# Substitutions in a minibinder against cytidylate kinase

The target is cytidylate kinase from Methanosarcinales.

Target sequence: MKITISGPPGSGKSTLSKLLSARFGLEIVSMGDIFRKLANDNCMSLDEFGMLAKCNDEIDRKLDETQKKIGMEKDNIILEGRLSGFLVDADLKVWLKAPLEIRTERIAKRENKPVSSVIKETSEREECERVRYLNYYNIDIRDLSLYDIVIDSSRLSPEEICEMVGKAVECLK

Starting binder sequence: QSWLELVREFEESEDGEGAPFVFVNPERSLRIAAATFKGLLKFRDSPRLRRLVERLEEELEEAQ

Backbone model:
């Protein structure tokens, strides 16, 4: 069983991944953890490496290839990543969405940053990702029709989302 | 009325509280859509949601 949990930052991916992992005994592979490991491998703080990645397509391309490799080599996983569902074949592909205001407030609180800074940073990153995916993969990341389930995490509780997705996982076993 | 239209009608809100915004790609798997909305019944049991689940399960049976 292979599941991708995707969506923008602040959409609730980590919470859902943890609930599903506990329910089904699946390993979580987090692209955020892989990014953190890559920063450590380059002897950089997360902030320093984030600045480098913003200015350097090579880091993002390496993360894309790492996701593809994990998807080919591992089974019985939840691959948690913003855009993983676009690059990785899976039995179930979930996209979590939430309004930008809610997402940016969550991120700003978590990272102790001004909301205006988070909005600007998020918008710039999303546009860069859109252009990169279109140019390298001919993929329009605004088209979510690849996903099996698109859920608004501002309108449903984590428990409701876990039950919906859990039933889908059960029907695929 | 096609089951795709019923899914889209459920996703729209007509009475101010709104249905959850759930976008399911039924073209990929009708079975996944039926299971997903049946799971939601546990928390949001309503005549509209029951009718949607019943229609989706009927479509599954006809496809076999």
């Amino acid at each position: 069983m292979k599941i991708t949990i995707s969506g923008p930052p602040g959409s609730g991916k980590s919470t859902l991944s943890k609930l599903l992992s506990a329910r089904f005994g699946l390993e979580i592979v987090s692209m955020g953890d892989i990014f953190r490991k890559l920063a450590n491998d380059n002897c950089m703080s997360l902030d320093e490496f984030g600045m480098l990645a913003k200015c350097n397509d090579e880091i993002d391309r390496k993360l894309d290839e790492t996701q593809k490799k994990i998807g080919m080599e591992k089974d019985n996983i939840i691959l948690e990543g913003r855009l993983s569902g676009f690059l990785v074949d899976a039995d179930l592909k979930v996209w979590l969405k939430a309004p930008l205001e809610i997402r940016t407030e969550r991120i700003a609180k978590r990272e102790n940053k001004p909301v205006s800074s988070v909005i600007k940073e998020t918008s710039e990153r999303e546009e860069c990702e859109r252009v990169r995916y279109l140019n390298y993969y001919n993929i329009d990341i605004r088209d979510l029709s690849l996903y099996d389930i698109v859920i608004d995490s501002s309108r449903l509780s984590p428990e409701e989302i876990c039950e919906m997705v859990g039933k889908a996982v059960e029907c695929l076993k | 009325q096609s089951w795709l239209e019923l899914v889209r009608e459920f996703e729209e809100s007509e009475d101010g509280e709104g249905a959850p915004f759930v976008f399911v790609n039924p073209e990929r798997s009708l079975r996944i859509a039926a299971a997903t909305f049946k799971g939601l019944l546990k928390f949001r049991d309503s005549p509209r949601l029951r009718r949607l689940v019943e229609r989706l399960e009927e479509e599954l049976e006809e496809a076999q």

Every structure and binding outcome here comes from prediction, and none has been measured.

## The binder's strand and the helix beside it

Q: How does I32R/K42R affect binding strength?

A: Predicted binding decreases, so the starting design remains the running best. Binder I32, in helix 3, rests against target L92, D148, I149 and L172. Arginine forms a salt bridge to D148 but leaves I149 and L172, probably a poor trade in a largely nonpolar patch. Binder R42 keeps the lysine's salt bridge to target E163, though neither substitution is tested alone.

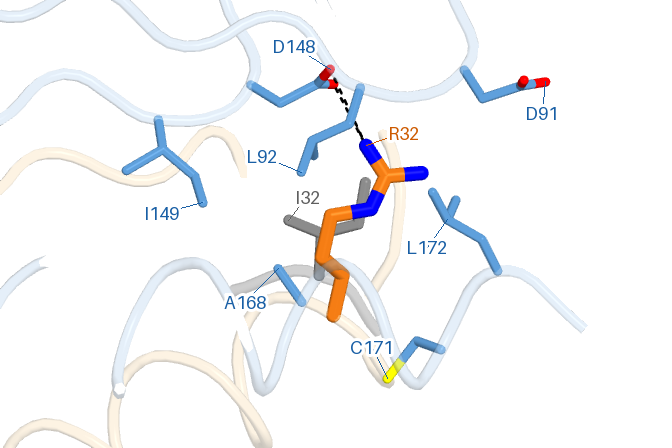
I32R, with the old side chain gray, the new one orange, and target residues including L92, D148, I149 and L172 blue. Only one of the repeated predictions is pictured each time, with dashes for its possible hydrogen bonds; only those that persist from model to model count as bonds in the text.

Q: What's the binding verdict on P20G?

A: Favorable: binding is predicted to be stronger, and P20G is carried forward. The loop proline lies against target L156, whereas glycine makes no lasting contact, and binder A19 loses its backbone hydrogen bond to target R155. These losses don't explain the gain; a more flexible backbone may help the adjoining strand settle.

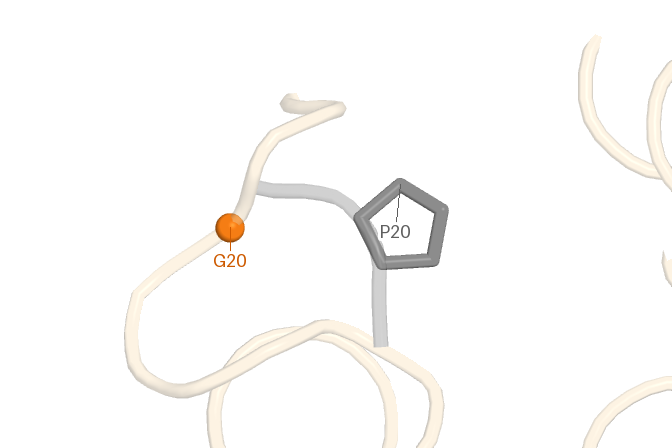
P20G, with the old binder laid onto the new pose and no target residue near enough to draw.

Q: Should F21N/V22L be considered a gain-of-binding variant?

A: No, predicted binding is about the same, and the pair is set aside. In the binder's strand, N21 gives up the phenylalanine's contact with target L156 and its backbone hydrogen bond to D152. The longer binder L22 reaches target I151 as well as M164, so the effects may offset each other.

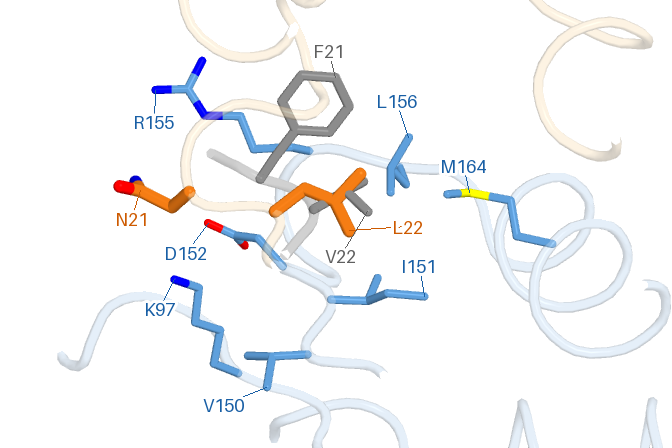
F21N/V22L beside target I151, D152, L156 and M164.

Q: What does F10Y/F21L do to binding strength?

A: Modelled binding is essentially unaffected, and the running best stands. Binder position 10, in helix 1, makes no sustained target contact with either ring. Binder L21 loses the links to target D152 and L156 and only grazes V150 and I151. The contacts don't show why this is tolerated.

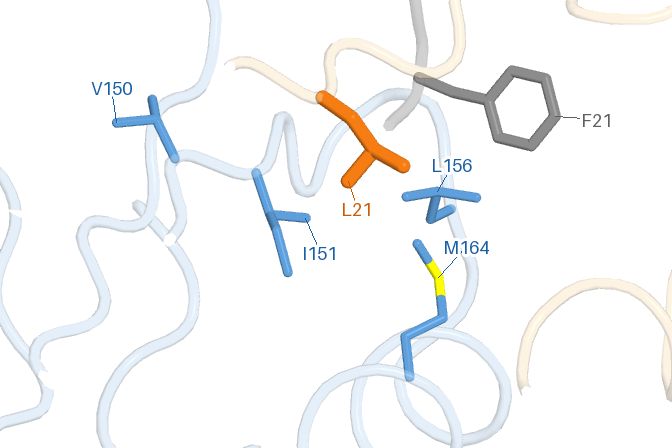
F21L near target V150, I151, L156 and M164, with the old binder laid onto the new pose.

Q: What's the verdict on F21W/G39N?

A: Unfavorable: predicted binding is far weaker, and both are discarded. Binder W21 keeps the backbone bond to target D152 and lies against R155 and L156. Binder N39 adds a hydrogen bond to the backbone of target E163 and meets M164, but nearby binder A35 and T36 lose their hold on target K167, C171 and M164. The polar amide may unseat helix 3, although the bulky tryptophan could also be responsible.

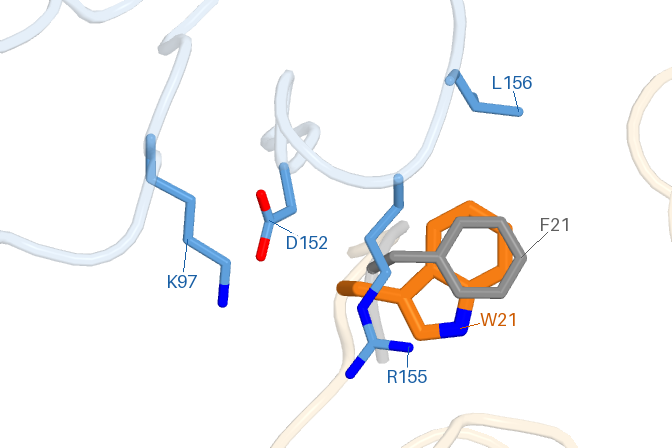
F21W among target K97, D152, R155 and L156.

Q: Does T36V count as a gain of binding?

A: No, it is predicted to be neutral, and T36 stays. Replacing a hydroxyl with a methyl lets this helix 3 residue touch target I149 in addition to M164. Meanwhile, binder N25 loses its hydrogen bond to the backbone of target S145, perhaps cancelling any benefit.

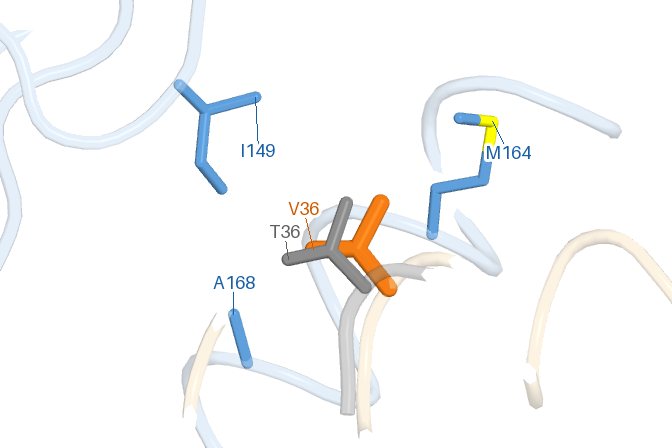
T36V facing target I149, M164 and A168.

Q: What is the impact of V22T on binding?

A: Predicted binding increases, and V22T joins the running best. This strand residue switches its contact from target M164 to V150. Binder L40 gains contact with target E160, while binder N25 loses its bond to target S145. Threonine keeps the branched shape that suits strands but tolerates water better, which may favor a different seating.

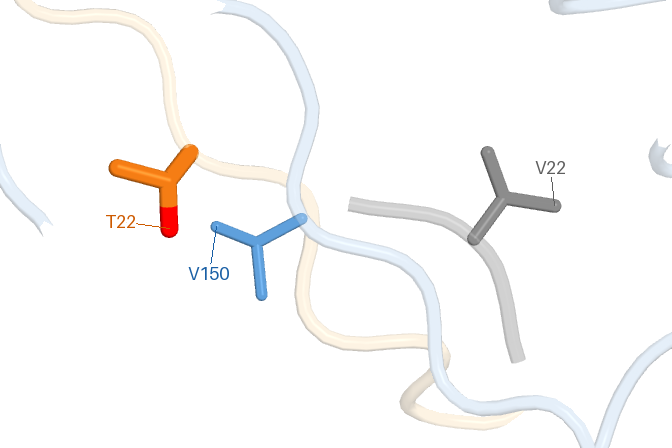
V22T beside target V150, with the old binder laid onto the new pose.

Q: What's the binding verdict on N25Q/G39V?

A: Favorable: modelled binding is stronger, and both are kept. The longer binder Q25 restores the loop's hydrogen bond to the backbone of target S145. Binder V39 nestles against target E163, M164 and K167, a surface that glycine only skims. Elsewhere, binder G20 gains a backbone bond to target D152, and binder F23 and V24 gain contacts with target D148 and Y147, while binder I32 and A35 lose some packing. Either substitution, or both, could account for the gain.

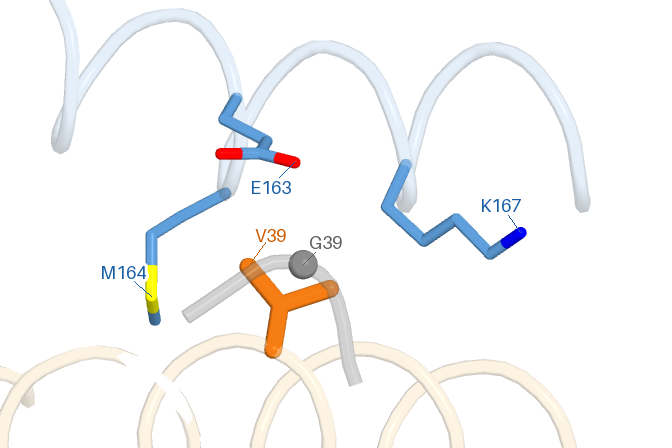
G39V facing target E163, M164 and K167.

## Along the target's strand and neighboring helix

Q: Is F21L, made alone on this running best, a gain-of-binding variant?

A: No, it is predicted to lose binding, so F21 stays. The ring now lies across target I149, I151 and M164, and leucine retains only I151. Leucine is tolerated earlier, alongside F10Y, when the ring touches target L156 instead. The strand seems to have shifted, placing binder position 21 in a hydrophobic site that rewards a larger side chain.

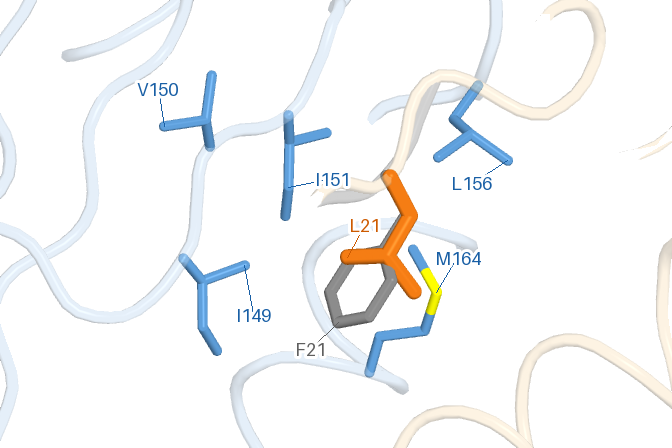
F21L among target I149, V150, I151, L156 and M164.

Q: How does V24I affect binding strength?

A: Computed binding is about unchanged, and V24 remains. Both versions of this binder loop residue touch target S145, Y147, D148 and V150 and share a backbone hydrogen bond with D148. The extra carbon finds no new partner.

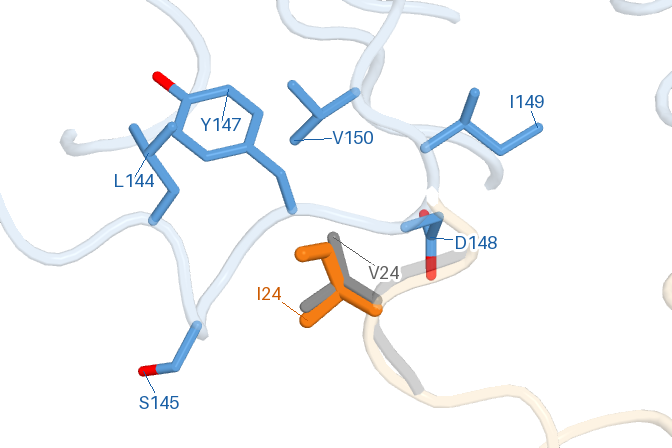
V24I beside target S145, Y147, D148 and V150.

Q: What's the verdict on F23K?

A: Unfavorable: binding is expected to be far weaker, and the variant is dropped. Binder F23 leans on target D148 and I149, while lysine finds no stable partner, even in the acidic D148. Binder G20 and T22 also lose their backbone bonds to target D152 and V150, suggesting that a charge here upsets the pairing of the strands.

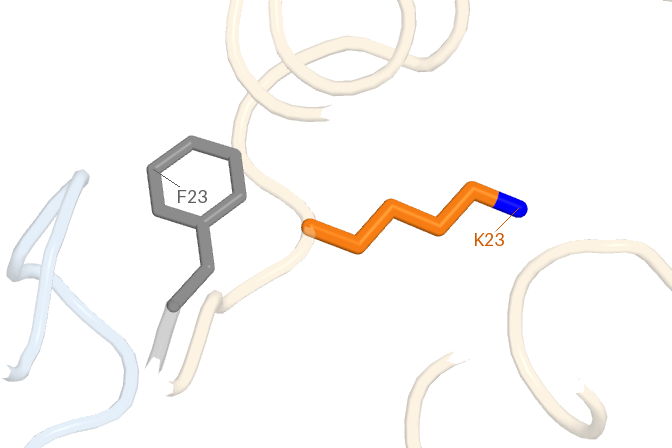
F23K, with the old binder laid onto the new pose and no target residue close enough to show.

Q: Should I32V be considered a gain of binding?

A: No, the predicted effect is neutral, and I32 is retained. The shorter valine still meets target A168 and L172 but lets go of C171, and binder F23 slips off target D148. A smaller nonpolar side chain apparently covers enough of this patch.

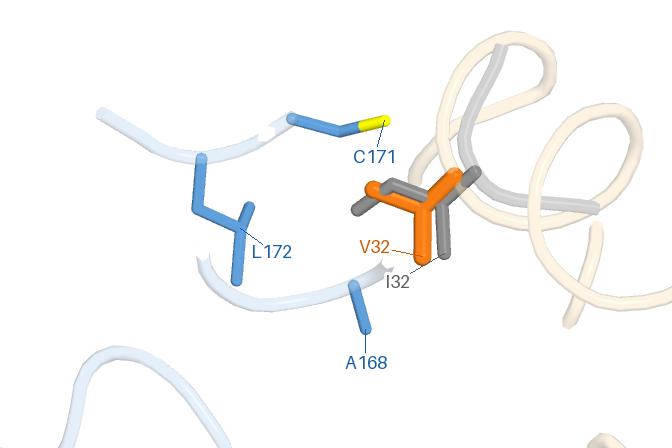
I32V facing target A168, C171 and L172.

Q: What does G20R do to binding strength?

A: Predicted binding falls sharply, so glycine stays. The backbone at binder position 20 pairs with target V150 instead of D152, and binder T22 and V24 lose their backbone bonds to target V150 and D148. A new salt bridge from binder E17 to target R155 does not make up for this. Since glycine also outperforms proline, its backbone freedom or small size may keep the strands aligned.

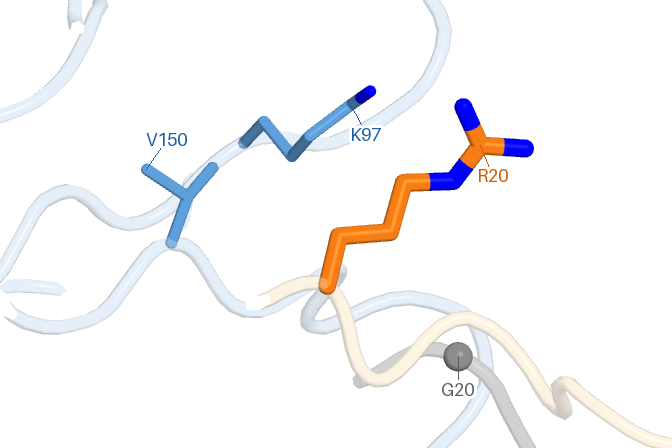
G20R near target K97 and V150, with the old binder laid onto the new pose.

Q: What's the binding verdict on V39I?

A: Indifferent: no real change is predicted, and V39 remains. Isoleucine touches the same target residues, E163, M164 and K167. Valine probably already covers the nonpolar surface offered by the methionine and the carbon stems of its charged neighbors.

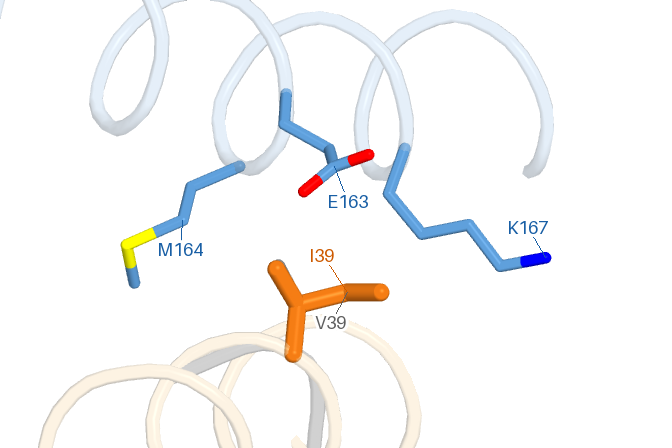
V39I against target E163, M164 and K167.

Q: Does F23M count as a gain-of-binding variant?

A: Yes, it gains predicted binding and enters the running best. Methionine only brushes target D148, where the ring rests on both D148 and I149, so the contacts don't explain the improvement. Taken with F23K, the result suggests that this strand position suits an uncharged side chain, with a flexible one perhaps easier to accommodate than a ring.

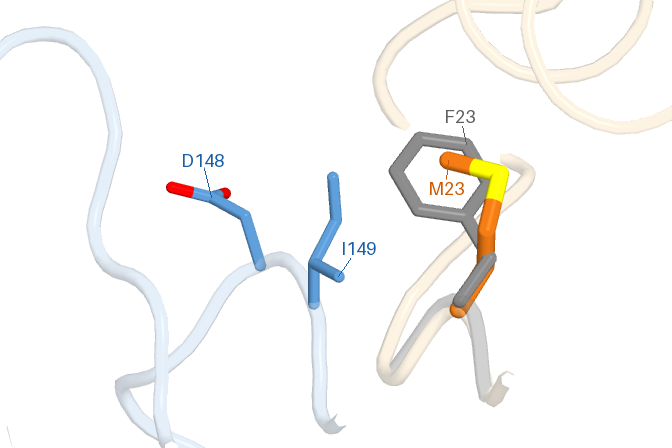
F23M beside target D148 and I149.

## The binder's helices

Q: What is the impact of F43V on binding?

A: Modelled binding is largely unaffected, and F43 stays. In helix 3, the ring spans target E160, E163 and M164, whereas valine reaches only E160. Binder A35 also loses contact with target K167. The ring's wider coverage appears dispensable.

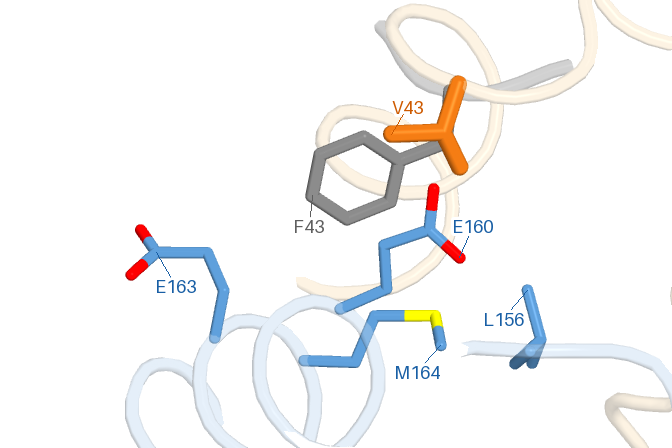
F43V near target L156, E160, E163 and M164.

Q: What's the verdict on G18R?

A: Indifferent: predicted binding hardly moves, and the running best is unchanged. This helix 2 position has only glancing contact with target R155, as either glycine or arginine. The added positive charge probably stays too far away to matter.

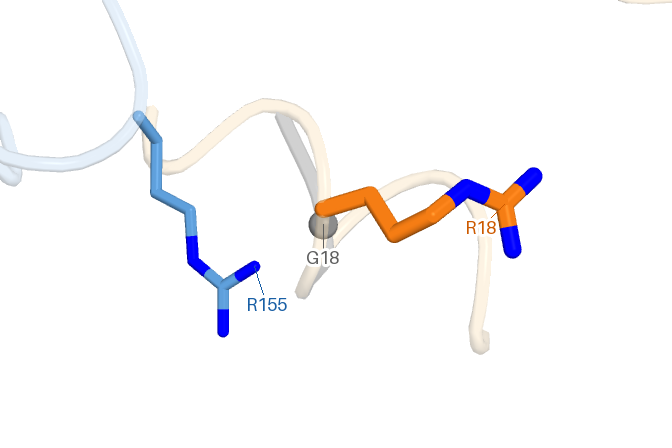
G18R near target R155.

Q: Should F37L be considered a gain-of-binding variant?

A: No, it loses binding in the prediction and is not kept. Neither residue has a lasting target contact, yet binder A35 comes away from target K167. The ring may support helix 3 from within the binder, an indirect role that the interface contacts cannot confirm.

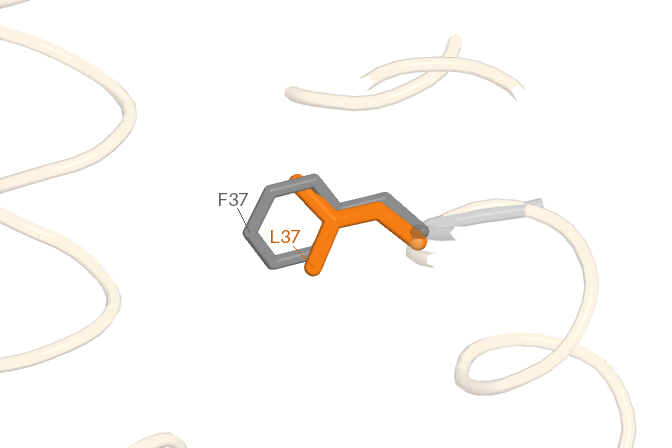
F37L, with no target residue near enough to draw.

## The whole interface

The best design overall carries P20G/V22T/F23M/N25Q/G39V and is predicted to bind far better than the start, with a confidently modelled interface.

Final binder sequence: QSWLELVREFEESEDGEGAGFTMVQPERSLRIAAATFKVLLKFRDSPRLRRLVERLEEELEEAQ

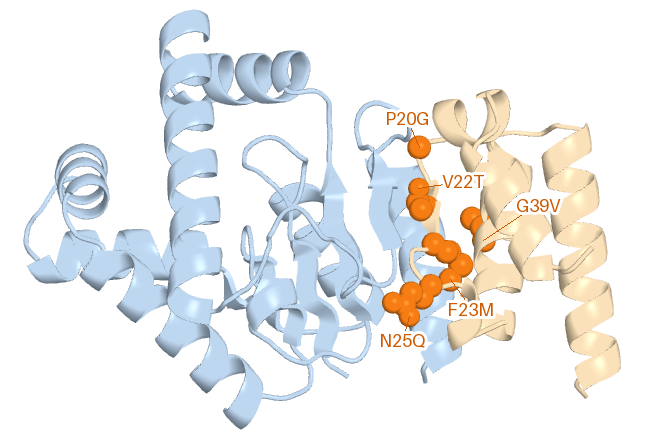
The final complex, with the target pale blue, the binder pale orange, and side chains that differ from the start as orange spheres.

The predictions favor a binder that pairs backbone to backbone with the target's strand: binder G20, T22 and V24 bond to target D152, V150 and D148, respectively. Along this binder segment they prefer glycine at 20, phenylalanine at 21 to cover target I149, I151 and M164, threonine at 22 and methionine at 23. Either valine or isoleucine serves at 24. Binder Q25 reaches the backbone of target S145, although its benefit is seen only together with G39V.

In binder helix 3, the predictions favor branched nonpolar side chains, valine or isoleucine, at 32 against target A168 and L172 and at 39 against target E163, M164 and K167. Phenylalanine is preferred to leucine at 37, while 43 tolerates valine. Around this core, binder R28, K42 and R44 form salt bridges with target D148, E163 and E160, though no variant tests removing these charges.

The predictions argue most clearly against arginine at binder position 20 and lysine at 23, both of which disrupt the strand pairing, and against shrinking F21 once it occupies its hydrophobic site. Arginine at 32 and asparagine at 39 are also suspect, with less certainty because each is tried only alongside another substitution.